# Replacements in a minibinder against MinC

The target was the probable septum site-determining protein MinC from Lactobacillaceae, possibly a single domain of it.

Target sequence: MQNVVLKGHKDGYVIAIHSDANFADVLAEITTLFADLQKDKKSDGTQPISFNITTGTRLLSAEEKKKIEDIVSNYPLFSIHKFTSDVMLIQDAVEMVESKVVHLNANTVRNGQIEYIKGDVLFIGNLHRGGILRATGNIFLLGNCEGIIHAGYLSDAQAIIAGNVSNAQQVRIADVVDIISEDEQKKARNSEVVVYVNDLHALDYTKRDQVKVIRPKLFAHMGGY

Starting binder sequence: MPKIISTEEVYYLILFVNMYRPLKKEKDNDEIFEQLKIFFYTFGMTEEELDRFVEIAKEIFKR

Modelled complex:
């Protein structure tokens, strides 16, 4: 019955298509949705109102996308910006994996030393108390980290720190700092956490499987089709 | 073999590939994969997720 749901976000409008939906029903619901939207919306300028279409665990074929685009083209007030999915073809993923570089770092960072990396870092080294591991992008921790871990240097508050931070002196993302206290150690107790800057501009801790929810842009280019 | 993969899994596959390449020079593939399995448990992967992830990575490295 409701296979197509309109959602509003700060980044614009999203149309969510249920992954299990019968496609003929999807087309009918999209037609009804845009007809109703046309009745209730007025252009506040010359530019069309743009929508992102999400499909969850479903990949739409080129033919299916074209059919949706054809329906929307009958409503000049509206346009489709892009289609996104939570999945991709394995062949596309292989190409993406082969093109991406994350800097591997195996160094020992001692008291008084700063290890600075431009980009994302996969750290397998040893960060001692009084040492600083600093990256302009994300930091993935695989080694022993007792010092200061600083991702997103200077201004990338969207960066994350993933891994065991429980033994660190301090974690930082961009300008946001937490000193690792007993309370923070409890939040990091399971050793494989993701540290991020939340909507209140404070560091928060979550599990790996929530990263897509808290940092959708980290994965956004991967889900485009 | 599944034809699709989640975009979250692709991100961790990028990490896996970048760690595997330098280790490949020092150890045979079976030892490397066993070390990587142990390592990725530190990210909280389930055994099922890790087995799937390793199988996909092995296909990439068939060269």
């Amino acid at each position: 019955m409701q296979n197509v749901v309109l959602k509003g976000h700060k980044d614009g409008y999203v149309i969510a298509i249920h992954s299990d939906a019968n496609f003929a029903d999807v087309l009918a619901e999209i037609t009804t949705l845009f007809a109703d939207l046309q009745k209730d919306k007025k252009s506040d300028g010359t530019q069309p109102i743009s929508f992102n279409i999400t499909t969850g665990t479903r990949l739409l074929s080129a033919e299916e996308k074209k059919k949706i685009e054809d329906i929307v083209s009958n409503y000049p007030l509206f346009s489709i910006h892009k289609f996104t999915s939570d999945v991709m073809l394995i062949q596309d993923a292989v190409e993406m994996v082969e093109s991406k570089v994350v800097h591997l770092n195996a160094n020992t960072v001692r008291n008084g030393q700063i290890e600075y990396i431009k980009g994302d870092v996969l750290f397998i080294g040893n960060l001692h108390r009084g040492g600083i591991l600093r990256a302009t992008g994300n930091i993935f921790l695989l080694g022993n980290c007792e010092g200061i871990i600083h991702a997103g240097y200077l201004s990338d508050a969207q960066a994350i720190i993933a891994g065991n931070v429980s033994n660190a002196q301090q974690v930082r993302i961009a300008d946001v700092v937490d000193i690792i206290s007993e309370d923070e150690q409890k939040k990091a107790r399971n050793s494989e956490v993701v540290v991020y800057v939340n909507d209140l501009h404070a560091l928060d801790y979550t599990k790996r499987d929530q990263v897509k929810v808290i940092r959708p842009k980290l994965f956004a280019h991967m889900g485009g089709y | 073999m599944p034809k699709i993969i989640s975009t979250e899994e692709v991100y961790y596959l990028i990490l896996f590939v970048n760690m595997y390449r330098p280790l490949k020079k020092e150890k045979d593939n079976d030892e490397i994969f066993e070390q990587l399995k142990i390592f990725f448990y530190t990210f909280g992967m389930t055994e099922e997720e890790l087995d799937r992830f390793v199988e996909i990575a092995k296909e990439i490295f068939k060269r």

All structures here were computed, and the binding outcomes drawn from them are predictions rather than measurements.

## P2M/L13Y

P2M/L13Y was predicted to weaken binding relative to the starting sequence, which remained the parent. Binder P2, in the N-terminal loop, had only grazed target I90, while L13 in the first helix had rested against target V97. The design could not be placed reliably on the target, so its contacts were unknown. Tyrosine may have been too bulky beside V97.

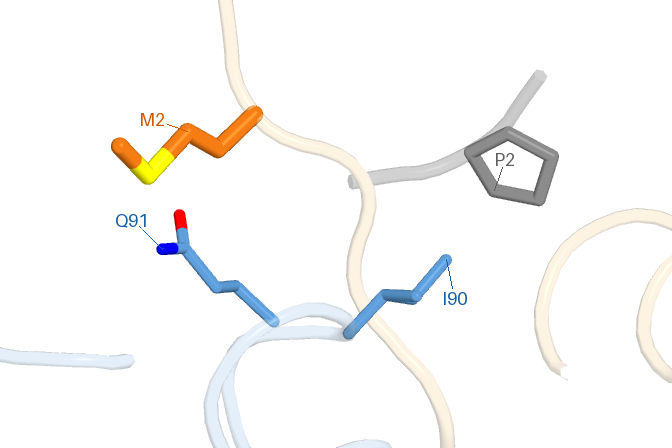
P2M is overlaid on the parent's pose near target I90 and Q91, with the old side chain gray, the new one orange and target residues blue. Throughout, dashed lines are the polar contacts of just the one model drawn; the text follows the consensus of the predictions, so the two can differ.

## I5Y/M19F

Predicted affinity was lower with I5Y/M19F, and the parent sequence stayed. I5 belonged to a short binder strand, hydrogen-bonding to target M88 backbone to backbone and leaning on I90. M19, in the first helix, had touched target L122. No dependable complex emerged, though rigid aromatic rings could plausibly have crowded either site.

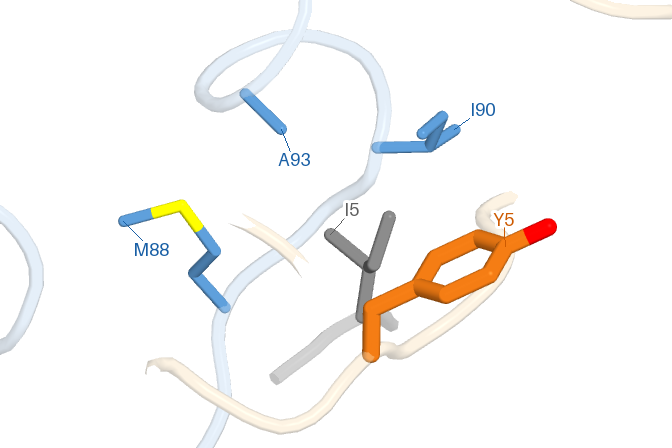
I5Y is shown with target M88, I90 and A93.

## I4F/L13A/M19Q

I4F/L13A/M19Q also lowered predicted affinity and was discarded. In the parent, strand residue I4 lay against target V87 and M88, L13 against V97, and M19 against L122. The design's placement was uncertain. Alanine offers less nonpolar surface and glutamine is polar, so poorer hydrophobic burial was one possible cause.

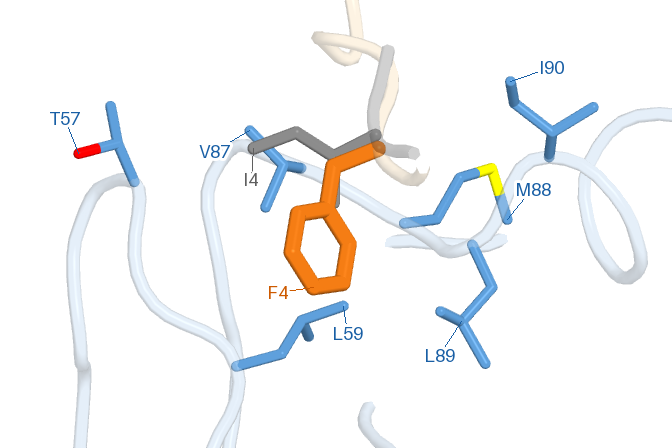
I4F is shown among target T57, L59, V87, M88, L89 and I90.

## E8M/F39Y

E8M/F39Y left predicted affinity essentially unchanged and was not carried forward. Binder loop residue E8 had formed a salt bridge with target R208, whereas methionine settled against D209, V211, K212 and F219. In the second helix, Y39 kept the contact F39 had made with target L142, and binder M19 newly reached target I124. The added packing may have offset the lost charge pair.

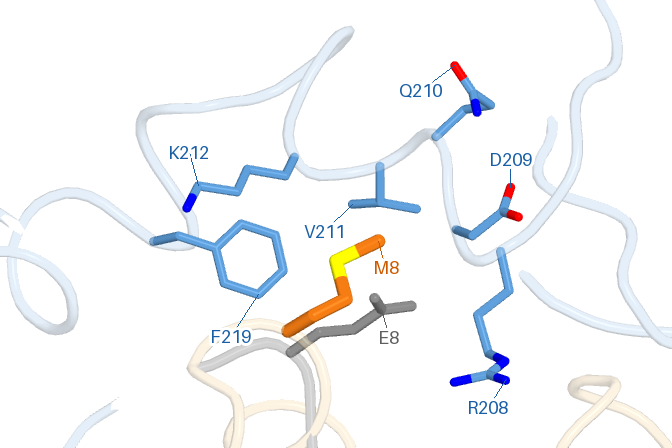
E8M is shown with target R208, D209, V211, K212 and F219.

## P22E/F39L

P22E/F39L was predicted to strengthen binding and became the parent sequence. P22, in the first helix, had rested on target L104, while glutamate only brushed V102 and L104. Position 39 moved from target L142 to A162 as the whole binder shifted.

Binder Y12 gained contact with target F219, I14 with M96, and N18 with K100. E8 lost its salt bridge, and Y11 left target F140 and L218. Removing a proline may have regularized the helix, or the smaller leucine may have allowed better seating, but the design did not separate these possibilities.

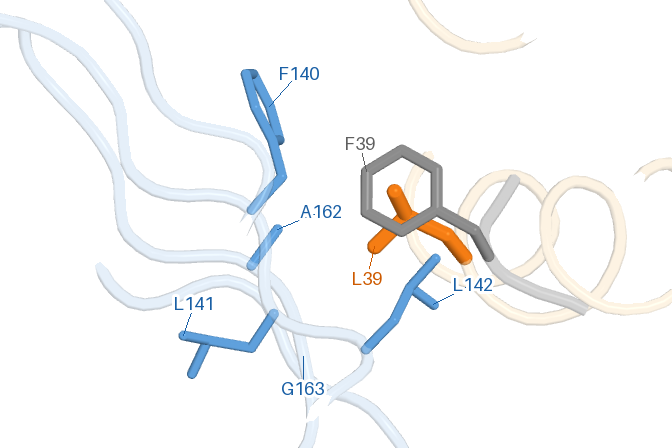
F39L is shown near target F140, L142 and A162, with the old binder overlaid on the new pose.

## I5L/R21E

Predicted affinity fell sharply with I5L/R21E, so the P22E/F39L parent stood. I5 had held the strand against target M88 and I90, and R21, in the first helix, had hydrogen-bonded to the backbone of target K100. The resulting complex was too uncertain to interpret. Leucine generally suits strands less well than isoleucine, and glutamate cannot replace arginine as a donor to a backbone carbonyl.

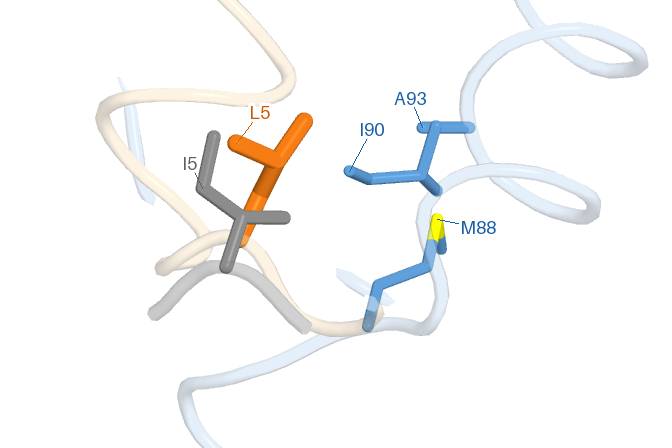
I5L is shown beside target M88, I90 and A93.

## Y12I/R52Y

Y12I/R52Y was predicted to weaken binding and was dropped. The Y12 ring in the first helix had met target F219, but isoleucine merely skimmed R208. In the third helix, position 52 grazed target I90 both before and after. Binder R21 also lost its hydrogen bond to target K100, and T42 left V194. The missing aromatic contact probably contributed.

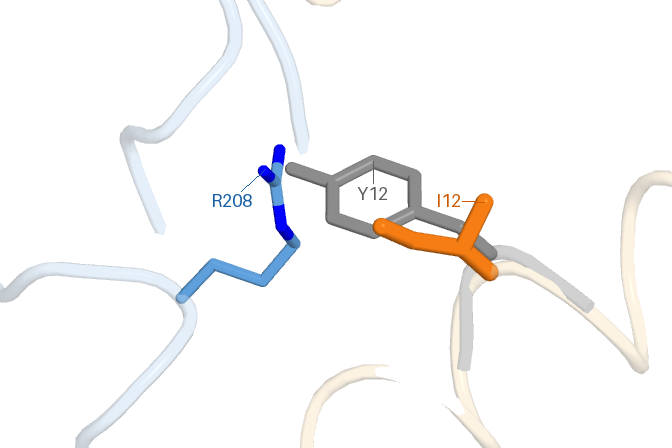
Y12I is shown near target R208, with the old binder overlaid on the new pose.

## I5K/Y12R/M19E

With I5K/Y12R/M19E, predicted affinity was much lower, and the parent was retained. All of these replacements put charges at hydrophobic contacts: binder I5 with target I90, Y12 with F219, and M19 with L122 and F140. No reliable arrangement was found, consistent with the cost of burying unpaired charges.

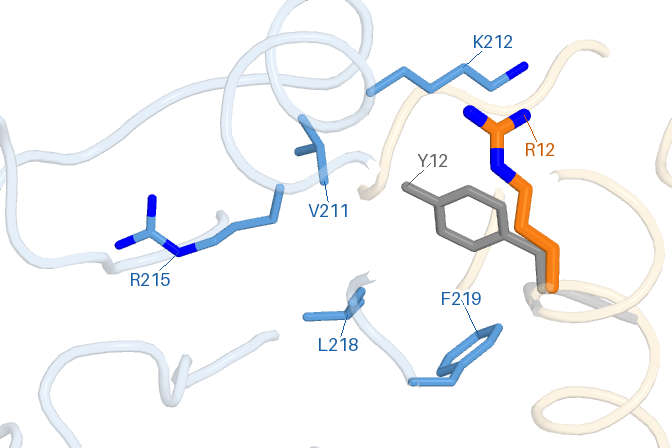
Y12R is overlaid on the parent's pose near target K212, R215 and F219.

## E8W/E9I

E8W/E9I was predicted to weaken binding greatly and was set aside. Binder E8 had only a marginal contact with target P216, and E9, at the start of the first helix, had no persistent partner. The design lacked a trustworthy pose, and those sparse contacts did not explain the large drop.

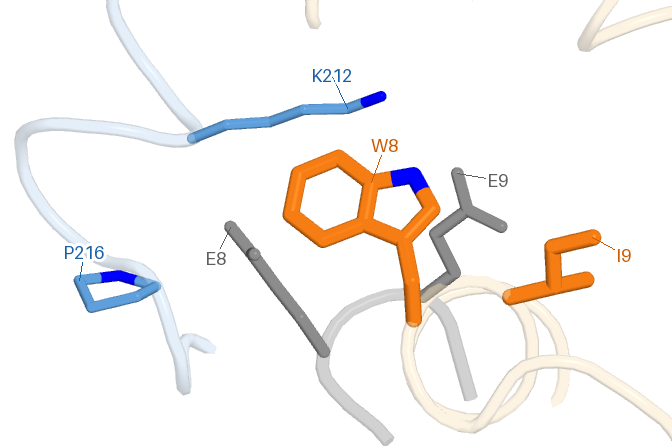
E8W and E9I are overlaid on the parent's pose near target K212 and P216.

## T7I/I56L

Predicted affinity was lower for T7I/I56L, leaving the parent in place. Binder T7, in the loop after the strand, had lain against target D86 and V87 and hydrogen-bonded to the D86 backbone through both its main chain and its side chain. I56, in the third helix, had contacted target I90. The new contacts could not be established, but isoleucine lacks threonine's hydroxyl, which may have mattered.

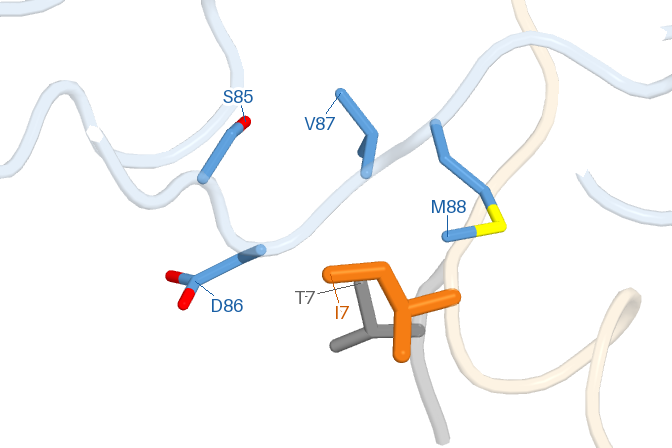
T7I is overlaid on the parent's pose beside target S85, D86, V87 and M88.

## I38N/L39M

I38N/L39M made no appreciable difference to predicted affinity and was not adopted. In the second helix, N38 gave up the contact I38 had made with target E192, and M39 lay along F140, L141 and L142 instead of A162. Binder N18 gained a hydrogen bond to the target K100 backbone, while T42 left V193 and V194. The gains and losses apparently balanced.

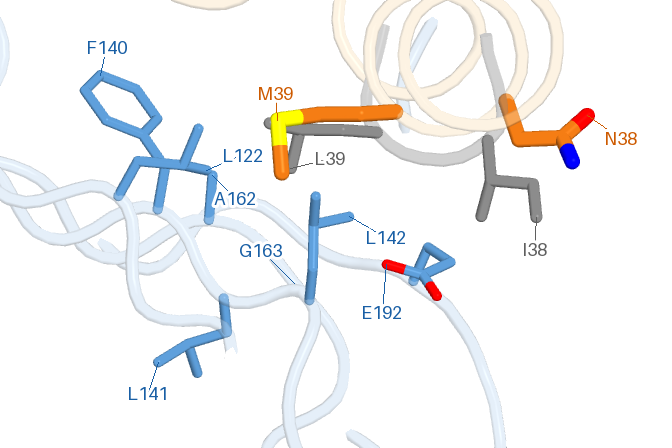
L39M and I38N are shown with target F140, L141, L142, A162 and E192.

## I14V/F43M

I14V/F43M was predicted to strengthen binding substantially and became the new parent sequence. In the first helix, valine preserved isoleucine's contacts with target M96, V97 and K100. In the second, M43 kept target F140 and A162 but no longer reached V194 or L218.

Binder I32 and Q35 gained contact with target L142, N18 took over from R21 in bonding to the K100 backbone, and T42 left V194. Smaller or more flexible hydrophobic side chains may have let the helices settle better, although neither replacement was tested alone.

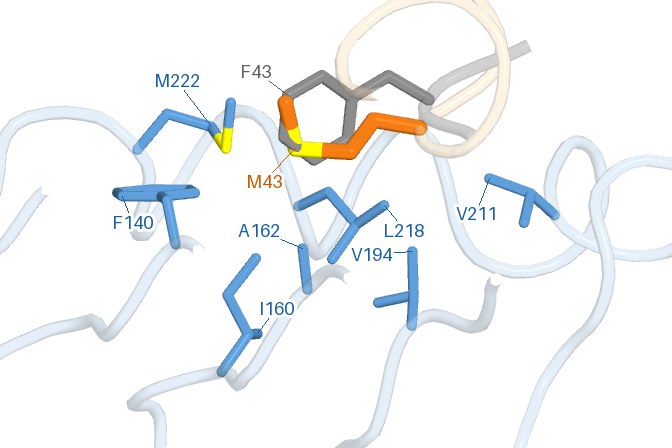
F43M is shown among target F140, A162, V194 and L218.

## N18A/Q35K/I38V

Predicted affinity was higher with N18A/Q35K/I38V, and this design became the parent. A18 still touched target K100 but lost asparagine's hydrogen bond, while binder R21 now bonded to the backbones of target V97 and K100. In the second helix, K35 kept the contact with target L142, and V38 lost a faint one with E192. Binder Y11 left target F219. Alanine favors helices and may have made room for R21, though its contribution was not isolated.

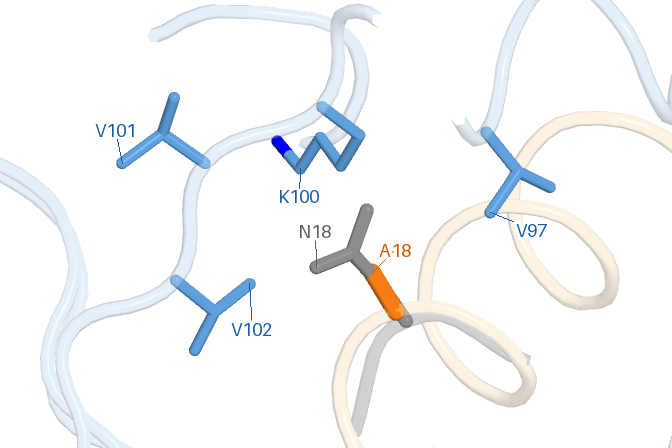
N18A is shown with target V97, K100, V101 and V102.

## L23F/L39F

L23F/L39F gave a much lower predicted affinity and was rejected. L23, in the first helix, had contacted target L122 and I124, whereas phenylalanine found no stable partner. F39 kept target F140 and A162 but lost L142.

Binder Y41 lost its hydrogen bond and packing with target R208, and T42 left E192. New contacts from binder V10 to target M96 and A18 to V102 evidently did not compensate. Since earlier designs had accommodated rings at 39, the trouble may have been F23 or the combination.

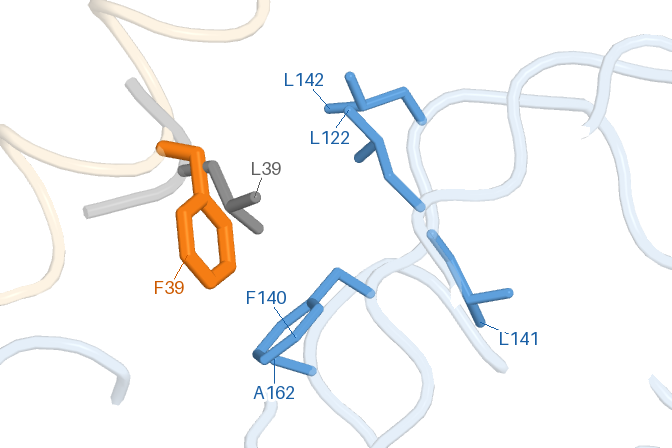
L39F is shown among target L122, F140, L142 and A162.

## E8R/L23Q

E8R/L23Q was predicted to weaken binding severely, and the parent was kept. Binder E8 had touched target F219, and L23 had covered L122 and I124. No credible pose resulted. Arginine might have been repelled by target K212 and R215, while glutamine would have put a polar group on a hydrophobic patch.

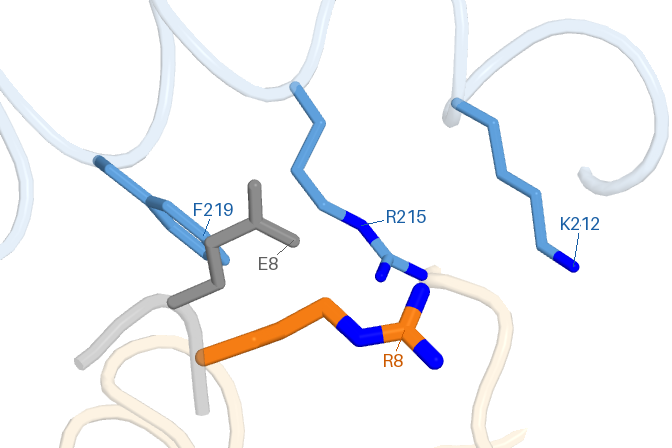
E8R is overlaid on the parent's pose near target K212, R215 and F219.

## Y12V/M45Y

Predicted affinity dropped steeply with Y12V/M45Y, which was also discarded. Binder V12 lost tyrosine's contact with target F219. In the loop after the second helix, Y45 rested on target K212 instead of making M45's backbone hydrogen bond to R208, and binder G44 lost its bond to R215.

Binder V10 gained contact with target M96, L15 reached F219, and E49 formed a salt bridge with K212. These apparently could not make up for the lost ring and loop bonds.

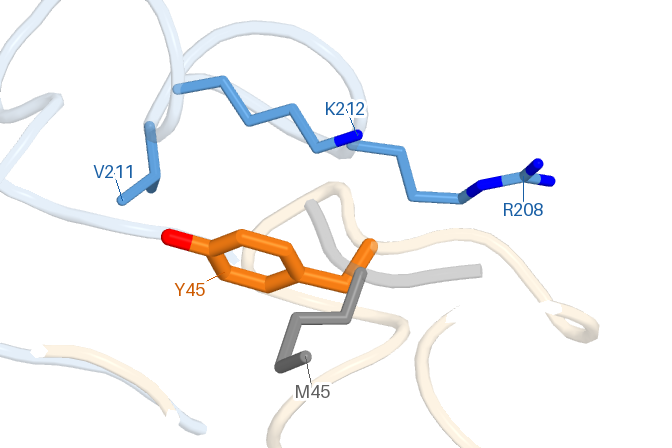
M45Y is shown with target R208, V211 and K212.

## What the predictions favored

The best design carried I14V/N18A/P22E/Q35K/I38V/F39L/F43M. It had a confidently modelled interface and a much higher predicted affinity than the starting sequence.

Final binder sequence: MPKIISTEEVYYLVLFVAMYRELKKEKDNDEIFEKLKVLFYTMGMTEEELDRFVEIAKEIFKR

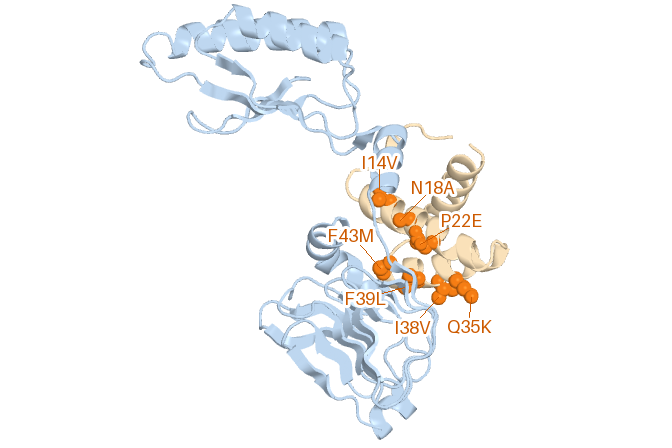
The final complex shows the target in pale blue and the binder in pale orange, with side chains that differ from the start as orange spheres.

The predictions favored a binder whose K3, I5 and T7 made backbone hydrogen bonds to target I90, M88 and D86, with isoleucines at 4 and 5 and threonine at 7. Along the first helix, they favored tyrosine at 12 against target F219, small side chains at 14 and 18 near V97 and K100, and arginine at 21 bonding to the backbone there. Binder M19 and L23 covered the hydrophobic patch around target L122.

Leucine at 39 and methionine at 43 suited target F140 and A162, while the backbone of binder Y41, G44 and M45 held target R208 and R215. Because replacements always came in groups, these preferences remained inferences. The predictions argued against charge or polarity at 5, 19 and 23, aromatic rings at those same positions, removing the ring at 12, and disturbing the backbone bonds around 44 and 45.